Changing an antibody Fv against a Bradyrhizobium HdeA/HdeB family protein

Target, the HdeA/HdeB family protein: MPRRMWILLLGAGLLSPIARAEESRVTVELNGIGAMTCAHWRSTATTRGEGIVWIFGFWSGLNYVAAASEQDHPNLNDKQVIAEVARICATDPSQILASAAWSAYVNSNALKK

Starting Fv, with VH and VL each numbered sequentially: VH: EVQLVQSGAEVKKPGASVKVSCKASGYDFTLYTIYWVRQAPGQGLEWIGEIYPEFDVTNFNEKFKSRATLTVDTSTSTAYLELSSLRSEDTAVYYCARNGAPYYWGQGTLVTVSS VL: DIQMTQSPSSLSASVGDRVTITCKASQNVGRAVAWFQQKPGKAPKGLIYSASNLQSGVPSRFSGSGSGTDFTLTISSLQPEDFATYYCQQLNSYPYTFGQGTKVEIK

Here is the predicted structure of the unmutated complex.
């Protein structure tokens, strides 16, 4: 089963890229339930529990990288994280769970207001 | 079959509050956010806010945040919108909708605010 | 707030015509756009989710396309029951704003 998704890399701020934005798409190897669909995650109480654990691990990993890179991270509590990933998953159940979690992270980090 | 059934029309005076109910059936109520939208006569659609039932996580349009309260009762699969300090410009049809594909809407609740 | 601007505001068309409605977001919303149909006195009905996915039970003459800021709803061959007002909605960032609507009328 192929476990791949598209990621738009967060634009790390260098002065020049704004004038000619280089958007990169990379293929990311995914492990665990994050490689499964949002529909799979939400299909049973067991897979919902497994997906929540995976989401927290993924979210914590991204926060760790943000901290190590001296970048801001989302200001959401655990319940808000799961609610946002669930909302995004519901908009397209066929998407990969990791993709929904990534979108939630990026969107939440952009919401500094 | 997924259904969202709303409470009946309301007539209110300025300064009062109204509470509109939205009973969901045909799906796992806890898996989907419910959001609320209003439509003034002859106007477009205006998003009010949403609630994620499992954890009572809410998000609001700032325009309504000080006057709107969203709650759920998961034992009856029912969502509620309460809007306080009503004004004549709050006269509208209020809709609940399940946020997520497929999208389902309640039938609407007319709230009329008049002196 | 992200503004969603629909074009045109209204149009007249005949049964069998191809109808195209556009929606422009003031900011990048990815593919997080849904389309709804509303007939007078009735609740909106979902047509398209995630920019291009047809909702179950919606006739195949409806289609959606776009990503980023520019989105299109197309009705390939207009039917009598398609005369209604159509709305786009962005679901990227709250408040999840709607376009102002496009009224499709019989010619």
């Amino acid at each position: 089963m192929p476990r791949r998704m598209w990621i738009l890399l967060l634009g790390a701020g260098l002065l020049s890229p704004i004038a000619r934005a280089e958007e990169s798409r990379v293929t990311v190897e995914l492990n665990g339930i994050g490689a499964m669909t949002c529909a799979h995650w939400r299909s049973t109480a067991t897979t919902r529990g497994e997906g929540i654990v995976w989401i927290f691990g993924f979210w914590s990993g991204l926060n760790y990288v943000a901290a190590a890179s001296e970048q801001d991270h989302p200001n959401l509590n655990d319940k808000q994280v799961i609610a946002e990933v669930a909302r995004i998953c519901a908009t397209d159940p066929s998407q990969i769970l990791a993709s929904a979690a990534w979108s939630a992270y990026v969107n939440s980090n952009a919401l500094k207001k | 079959e997924v259904q969202l059934v709303q409470s009946g029309a309301e007539v209110k005076k300025p300064g009062a509050s109204v509470k509109v109910s939205c009973k969901a059936s045909g799906y796992d109520f806890t898996l989907y956010t419910i959001y609320w939208v209003r439509q003034a006569p002859g106007q477009g659609l205006e998003w009010i806010g949403e609630i994620y039932p499992e954890f009572d996580v809410t998000n609001f349009n700032e325009k309504f945040k000080s006057r709107a309260t969203l709650t759920v009762d998961t034992s009856t699969s029912t969502a509620y919108l309460e809007l306080s300090s009503l004004r004549s410009e709050d006269t509208a049809v209020y809709y609940c909708a399940r946020n997520g594909a497929p999208y389902y809407w309640g039938q609407g609740t007319l709230v009329t605010v008049s002196s | 707030d992200i503004q969603m601007t629909q074009s045109p505001s209204s149009l007249s068309a005949s049964v069998g015509d191809r109808v195209t409605i556009t929606c422009k977001a003031s900011q990048n919303v990815g593919r997080a756009v849904a389309w709804f149909q509303q007939k007078p006195g009735k609740a909106p009905k979902g047509l398209i989710y995630s920019a291009s996915n047809l909702q179950s039970g919606v006739p195949s003459r409806f289609s959606g396309s776009g990503s980023g800021t520019d989105f299109t709803l197309t009705i390939s061959s207009l039917q009598p029951e398609d005369f209604a007002t159509y709305y786009c909605q962005q679901l990227n960032s709250y408040p999840y704003t709607f376009g102002q609507g496009t009224k499709v009328e019989i010619k």

All structures and outcomes here are computed predictions that no experiment has verified.

1. VH Leu31 lies against target Arg48 and hydrogen-bonds through its backbone to target Arg42, while VH Thr33 grazes target Arg87. Does VH Leu31→Glu + VH Thr33→Asp hurt or help binding? Prediction: It hurts badly, and the starting design remains the running best. The model finds no reliable placement for this candidate. Acids might seem natural partners for arginines, but the cost of losing nonpolar packing and shedding water may outweigh the attraction.

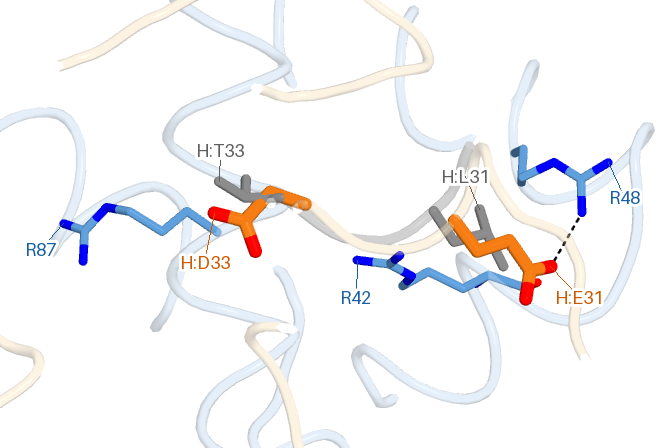
VH Leu31→Glu + VH Thr33→Asp near target Arg42, Arg48 and Arg87, with old side chains gray, new ones orange and target residues blue. These views use one predicted model apiece and draw its polar contacts as dashes; the discussion ignores those that don't recur across predictions.

2. VH Tyr32 rests on target Ala90. True or false: VH Tyr32→Thr makes the Fv a weaker binder. Prediction: True, it becomes weaker, and the change is dropped. Threonine hardly reaches Ala90. VH Thr30 gains hydrogen bonds to target Arg42 and Arg48, and VH Leu31 moves its packing from Arg48 to Arg42, but this apparently cannot replace a broad ring covering the alanine.

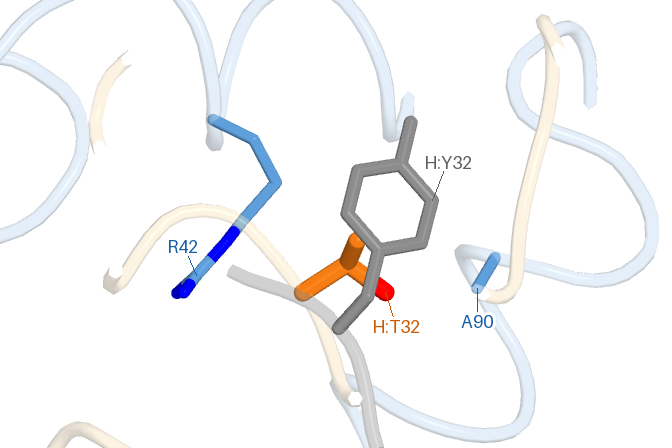
VH Tyr32→Thr with target Arg42 and Ala90.

3. VH Thr33 brushes target Arg87, VH Phe55 lies on target Lys79 and Ile82, and VL Tyr96 both hydrogen-bonds to Arg87 and leans on it. Is VH Thr33→Ser + VH Phe55→Ser + VL Tyr96→His enhancing, neutral or detrimental for affinity? Prediction: Strongly detrimental, so the running best stands. No dependable complex emerges. All three side chains shrink, which probably removes too much packing surface, though the blame cannot be divided among them.

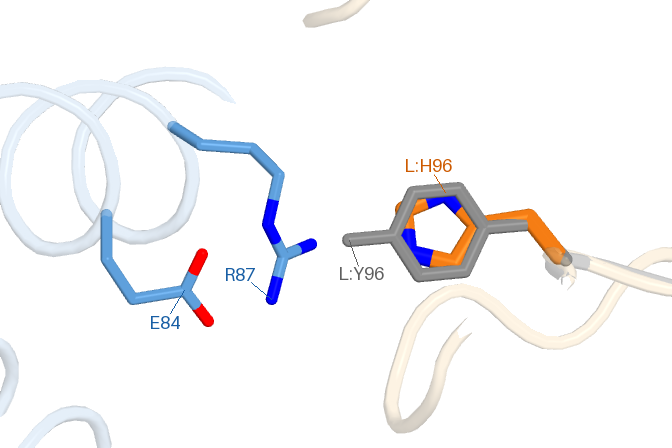
VL Tyr96→His with target Glu84 and Arg87, the candidate overlaid on the earlier design's pose.

4. VH Leu31 contacts target Arg42 and Arg48, VH Tyr52 covers target Ala83 and Ala86, and VH Asn99 lightly touches target Arg87 and Ala90. Is there any binding penalty from VH Leu31→Arg + VH Tyr52→Lys + VH Asn99→Lys? Prediction: Yes, a heavy one, and the candidate is set aside. Its position on the target is uncertain. The added positive charges likely repel this arginine-rich surface, and lysine is a poor substitute for a ring over alanines.

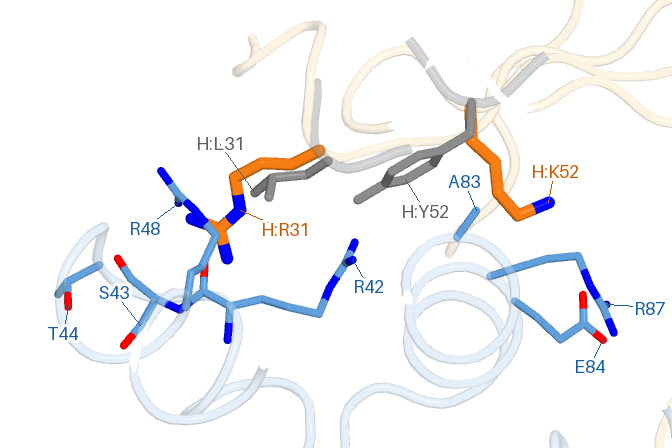
VH Tyr52→Lys + VH Leu31→Arg overlaid on the earlier design's pose, with target residues including Arg42, Arg48, Ala83, Glu84 and Arg87.

5. VH Phe55 sits against target Lys79 and Ile82. Following VH Phe55→Ile, how does the candidate compare with the running best? Prediction: It binds far worse, and phenylalanine stays. The model cannot settle on a binding mode. Isoleucine is also hydrophobic, so in this design the flat shape or reach of the ring may be what counts.

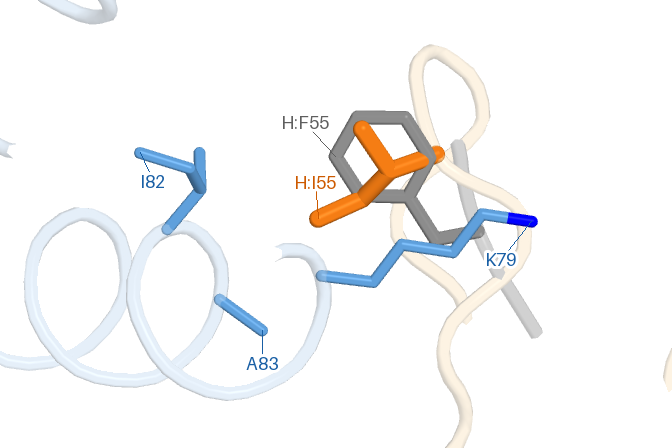
VH Phe55→Ile with target Lys79, Ile82 and Ala83.

6. VH Asp28 forms a salt bridge with target Arg48, VH Thr33 skims target Arg87, and VL Asn53 skims target Asp92. Does VH Asp28→Ala + VH Thr33→Phe + VL Asn53→Tyr improve on the running best? Prediction: Yes, binding improves, and this becomes the running best. VH Phe33 packs against target Ala83 and Arg87, while VH Ala28 and VL Tyr53 make no lasting contact.

The Fv also shifts. VH Glu50 gains a salt bridge to Arg87, VH Leu31 meets target Arg42 more closely, and VH Ala101 settles on target Thr91. VL Ser50 leaves Asp92, and VL Leu91 loses its backbone hydrogen bond to Arg87. The ring at VH 33 is a plausible contributor, since aromatic faces suit both alanine and arginine, but this candidate does not isolate it.

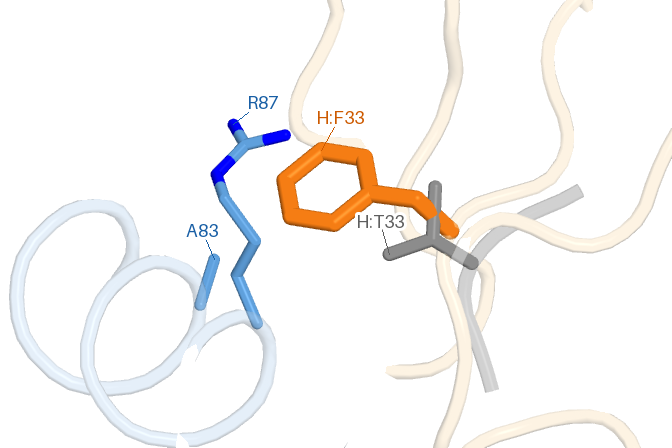
VH Thr33→Phe with target Ala83 and Arg87.

7. VH Tyr32 covers target Ala90, and VH Asn99 grazes Ala90 and target Arg87. VH Ala101 makes a backbone-to-backbone hydrogen bond with Ala90 and rests on target Thr91. Does VH Tyr32→Phe + VH Asn99→Gln + VH Ala101→Gly hurt or help? Prediction: It hurts severely, and none of the changes is kept. No trustworthy placement is found. Each change looks mild, but together they may disturb the fit around Ala90, with glycine loosening the loop and glutamine crowding it.

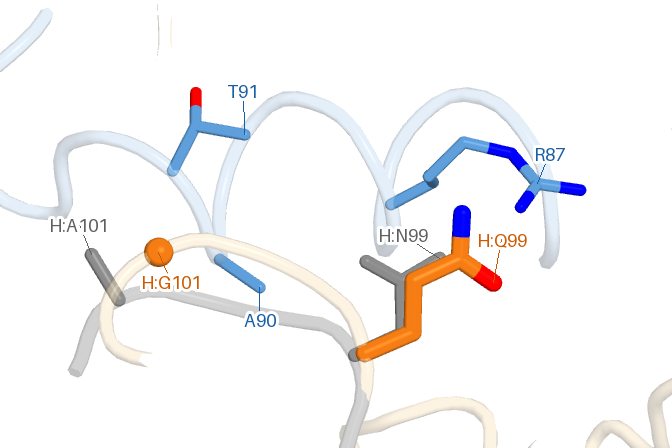
VH Asn99→Gln + VH Ala101→Gly with target Arg87, Ala90 and Thr91, the candidate overlaid on the earlier design's pose.

8. VH Ala28 has no regular contact with the target. True or false: VH Ala28→Asp, restoring the original residue, weakens binding. Prediction: False; binding barely shifts, and alanine stays. The aspartate does not recover its salt bridge with target Arg48, which suggests that this position matters little in the shifted pose.

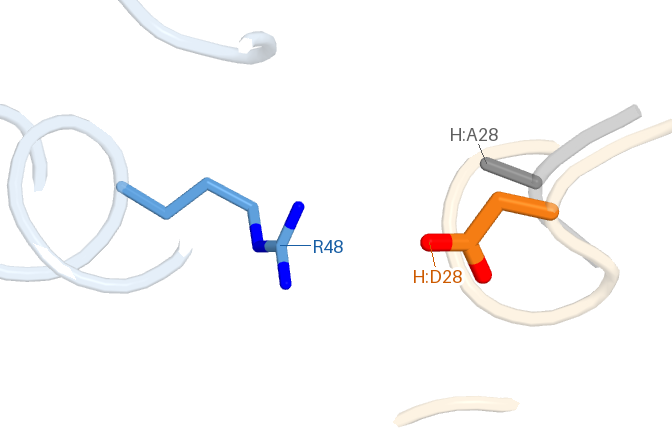
VH Ala28→Asp with target Arg48.

9. VH Phe55 lies on target Lys79 and Ile82, framework residue VL Tyr49 just reaches target Thr91, and VL Tyr96 hydrogen-bonds to and packs against target Arg87. How would you classify the effect of VH Phe55→Val + VL Tyr49→Thr + VL Tyr96→Val on affinity? Prediction: Neutral, so the running best is unchanged. VH Val55 keeps only Lys79, VL Thr49 still grazes Thr91, and VL Val96 lets go of Arg87, which gains a hydrogen bond from VH Tyr35. The contacts do not explain why valine is tolerated at VH 55 when isoleucine was not; the other changes or the newer background may compensate.

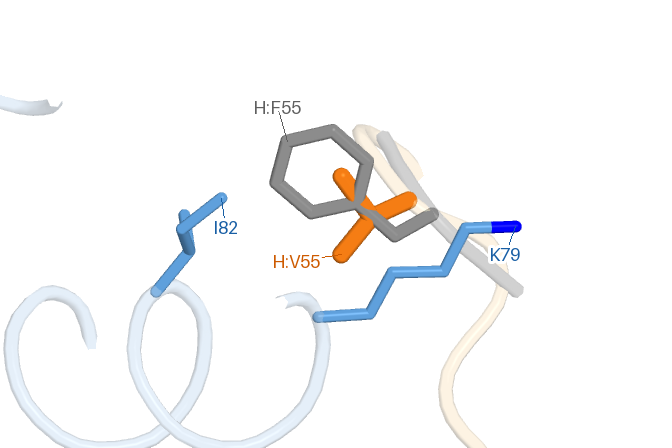
VH Phe55→Val with target Lys79 and Ile82.

10. VH Phe33 presses on target Ala83 and Arg87, VH Gly100 brushes target Ala90, and VH Ala101 contacts Ala90 and target Thr91. Is there any penalty from VH Phe33→Leu + VH Gly100→Ala + VH Ala101→Gln? Prediction: Yes, a large one, and the candidate is discarded. The modelled complex is unreliable. Losing the ring, enlarging two small residues close to the target helix, or both could be responsible.

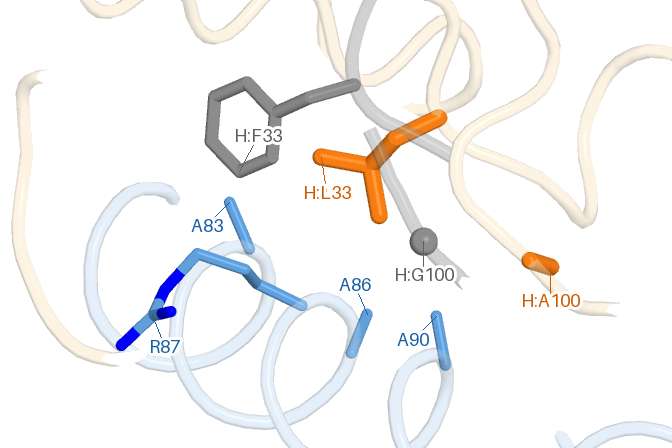
VH Phe33→Leu + VH Gly100→Ala with target Ala83, Ala86, Arg87 and Ala90.

11. VH Phe33 spans target Ala83 and Arg87. Following VH Phe33→Val alone, how does binding compare with the running best? Prediction: It is much worse, so phenylalanine is retained. The candidate finds no convincing position on the target. Valine, similar in size to the original threonine, is probably too short to bridge these residues, which supports the ring's importance in this design.

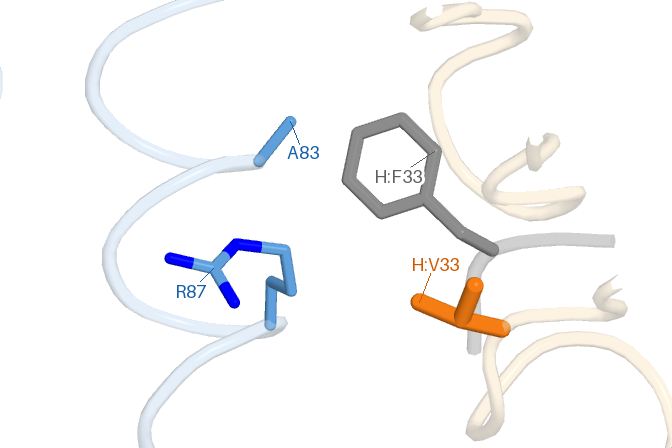
VH Phe33→Val with target Ala83 and Arg87.

12. VL Tyr94 hydrogen-bonds to target Arg87. Does VL Tyr94→Phe improve binding over the running best? Prediction: Yes, it improves, and the change is carried forward. VL Phe94 only grazes Arg87, which now hydrogen-bonds to VH Tyr35, while VH Glu50 comes near the like-charged target Glu84. Removing the hydroxyl may let the arginine settle among other partners, though the contacts alone do not clearly explain the gain.

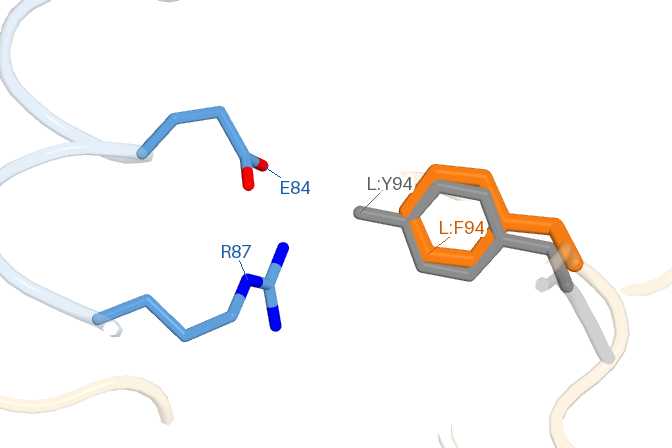
VL Tyr94→Phe with target Glu84 and Arg87.

13. VL Tyr53 has no persistent target contact, and VL Tyr96 lies against target Arg87 and hydrogen-bonds to it. Does VL Tyr53→Asn + VL Tyr96→Gln hurt or help? Prediction: It helps, and this candidate becomes the running best. VL Asn53 lightly touches target Asp92, and VL Gln96 lightly touches Arg87. VL Ser50 now packs against and hydrogen-bonds to Asp92, and the VL Leu91 backbone regains Arg87.

VH Tyr35 and VH Glu50 release Arg87, and Glu50 is no longer close to target Glu84. The smaller side chains may let VL sit more snugly while easing that repulsion, but neither change can be credited alone.

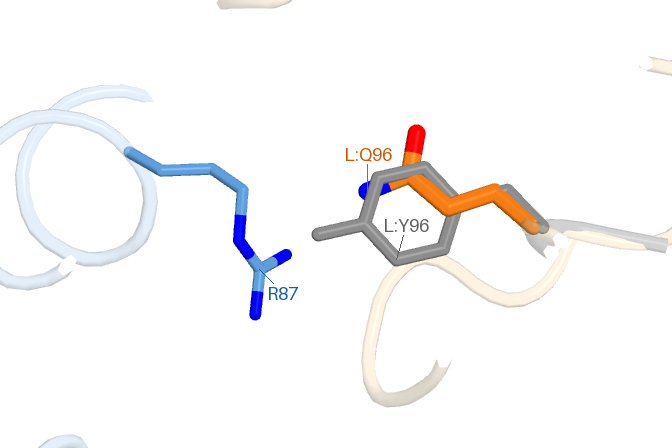
VL Tyr96→Gln with target Arg87, the earlier binder overlaid on the candidate's pose.

14. In the running best, VL Phe94 packs against target Arg87 and VL Gln96 skims it. True or false: VL Phe94→His + VL Gln96→Tyr gives a weaker binder. Prediction: True, it is weaker, and both changes are dropped. VL Tyr96 recovers its packing and hydrogen bond with Arg87, but VL His94 makes only slight contact. VL Ser50 loses target Asp92, and the VL Asn92 backbone loses its hydrogen bond to Arg87. The restored tyrosine contacts seem not to repay these losses.

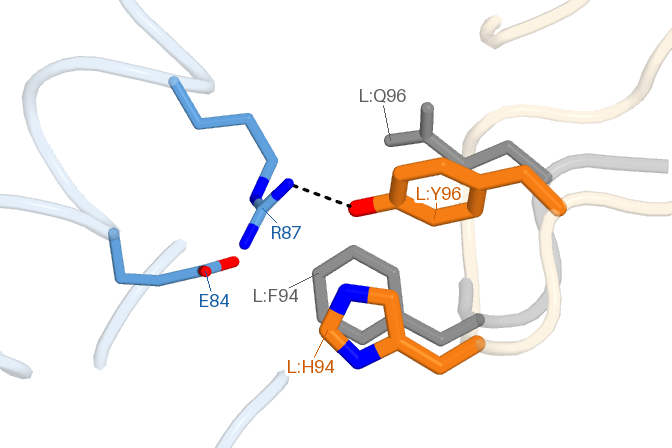
VL Phe94→His + VL Gln96→Tyr with target Glu84 and Arg87.

15. VH Tyr52 lies across target Ala83 and Ala86. Is VH Tyr52→Leu enhancing, neutral or detrimental for affinity? Prediction: Detrimental, so tyrosine stays. Leucine holds Ala83 but loses Ala86, probably because it lacks the breadth to cover both neighboring helical turns.

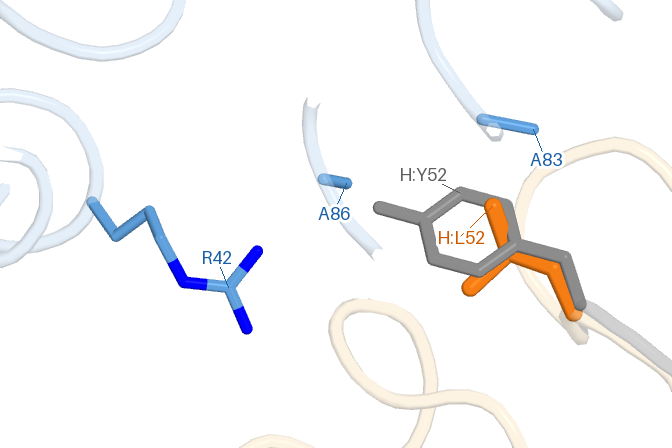
VH Tyr52→Leu with target Arg42, Ala83 and Ala86.

The best design overall is candidate 13, which differs from the start by VH Asp28→Ala + VH Thr33→Phe + VL Tyr94→Phe + VL Tyr96→Gln. Its interface is modelled with confidence, and it is predicted to bind far better than the starting Fv.

Final sequence: VH: EVQLVQSGAEVKKPGASVKVSCKASGYAFTLYFIYWVRQAPGQGLEWIGEIYPEFDVTNFNEKFKSRATLTVDTSTSTAYLELSSLRSEDTAVYYCARNGAPYYWGQGTLVTVSS VL: DIQMTQSPSSLSASVGDRVTITCKASQNVGRAVAWFQQKPGKAPKGLIYSASNLQSGVPSRFSGSGSGTDFTLTISSLQPEDFATYYCQQLNSFPQTFGQGTKVEIK

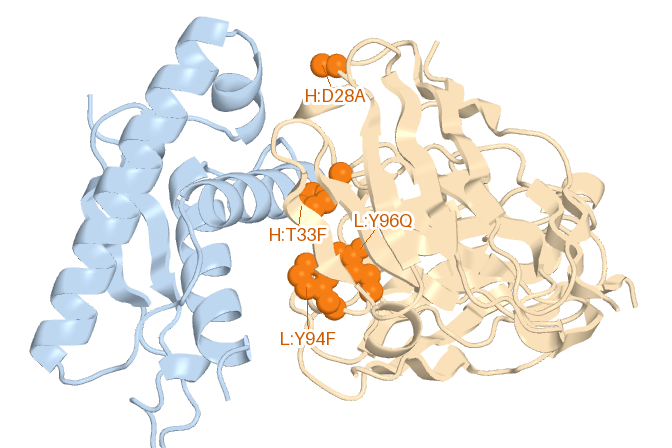
The whole final complex, with the target pale blue, the binder pale orange and side chains that differ from the start as orange spheres.

What does this target want from a binder? The predictions favor aromatic cover along its helix from Lys79 to Ala90: VH Phe33 on Ala83 and Arg87, VH Tyr52 on Ala83 and Ala86, and VH Tyr32 on Ala90. VH Phe55 and VH Val57 cover the Lys79 end, although the need for a ring at VH 55 appears to depend on context. VH Leu31 offers packing to target Arg48 and a backbone hydrogen bond to target Arg42, and a small VH Ala101 bonds to the Ala90 backbone.

Around target Arg87, the predictions favor phenylalanine at VL 94 and glutamine at VL 96, with hydrogen bonds supplied by the VL Leu91 and VL Asn92 backbones. VL Ser50 engages target Asp92, and VL Asn92 also reaches target Asn107. The salt bridges seen along the way appear dispensable. The predictions argue against shrinking the rings at VH 32, 33 and 52 or adding clusters of either charge, and they suggest caution in altering VH 99 to 101, which was tried only alongside other changes.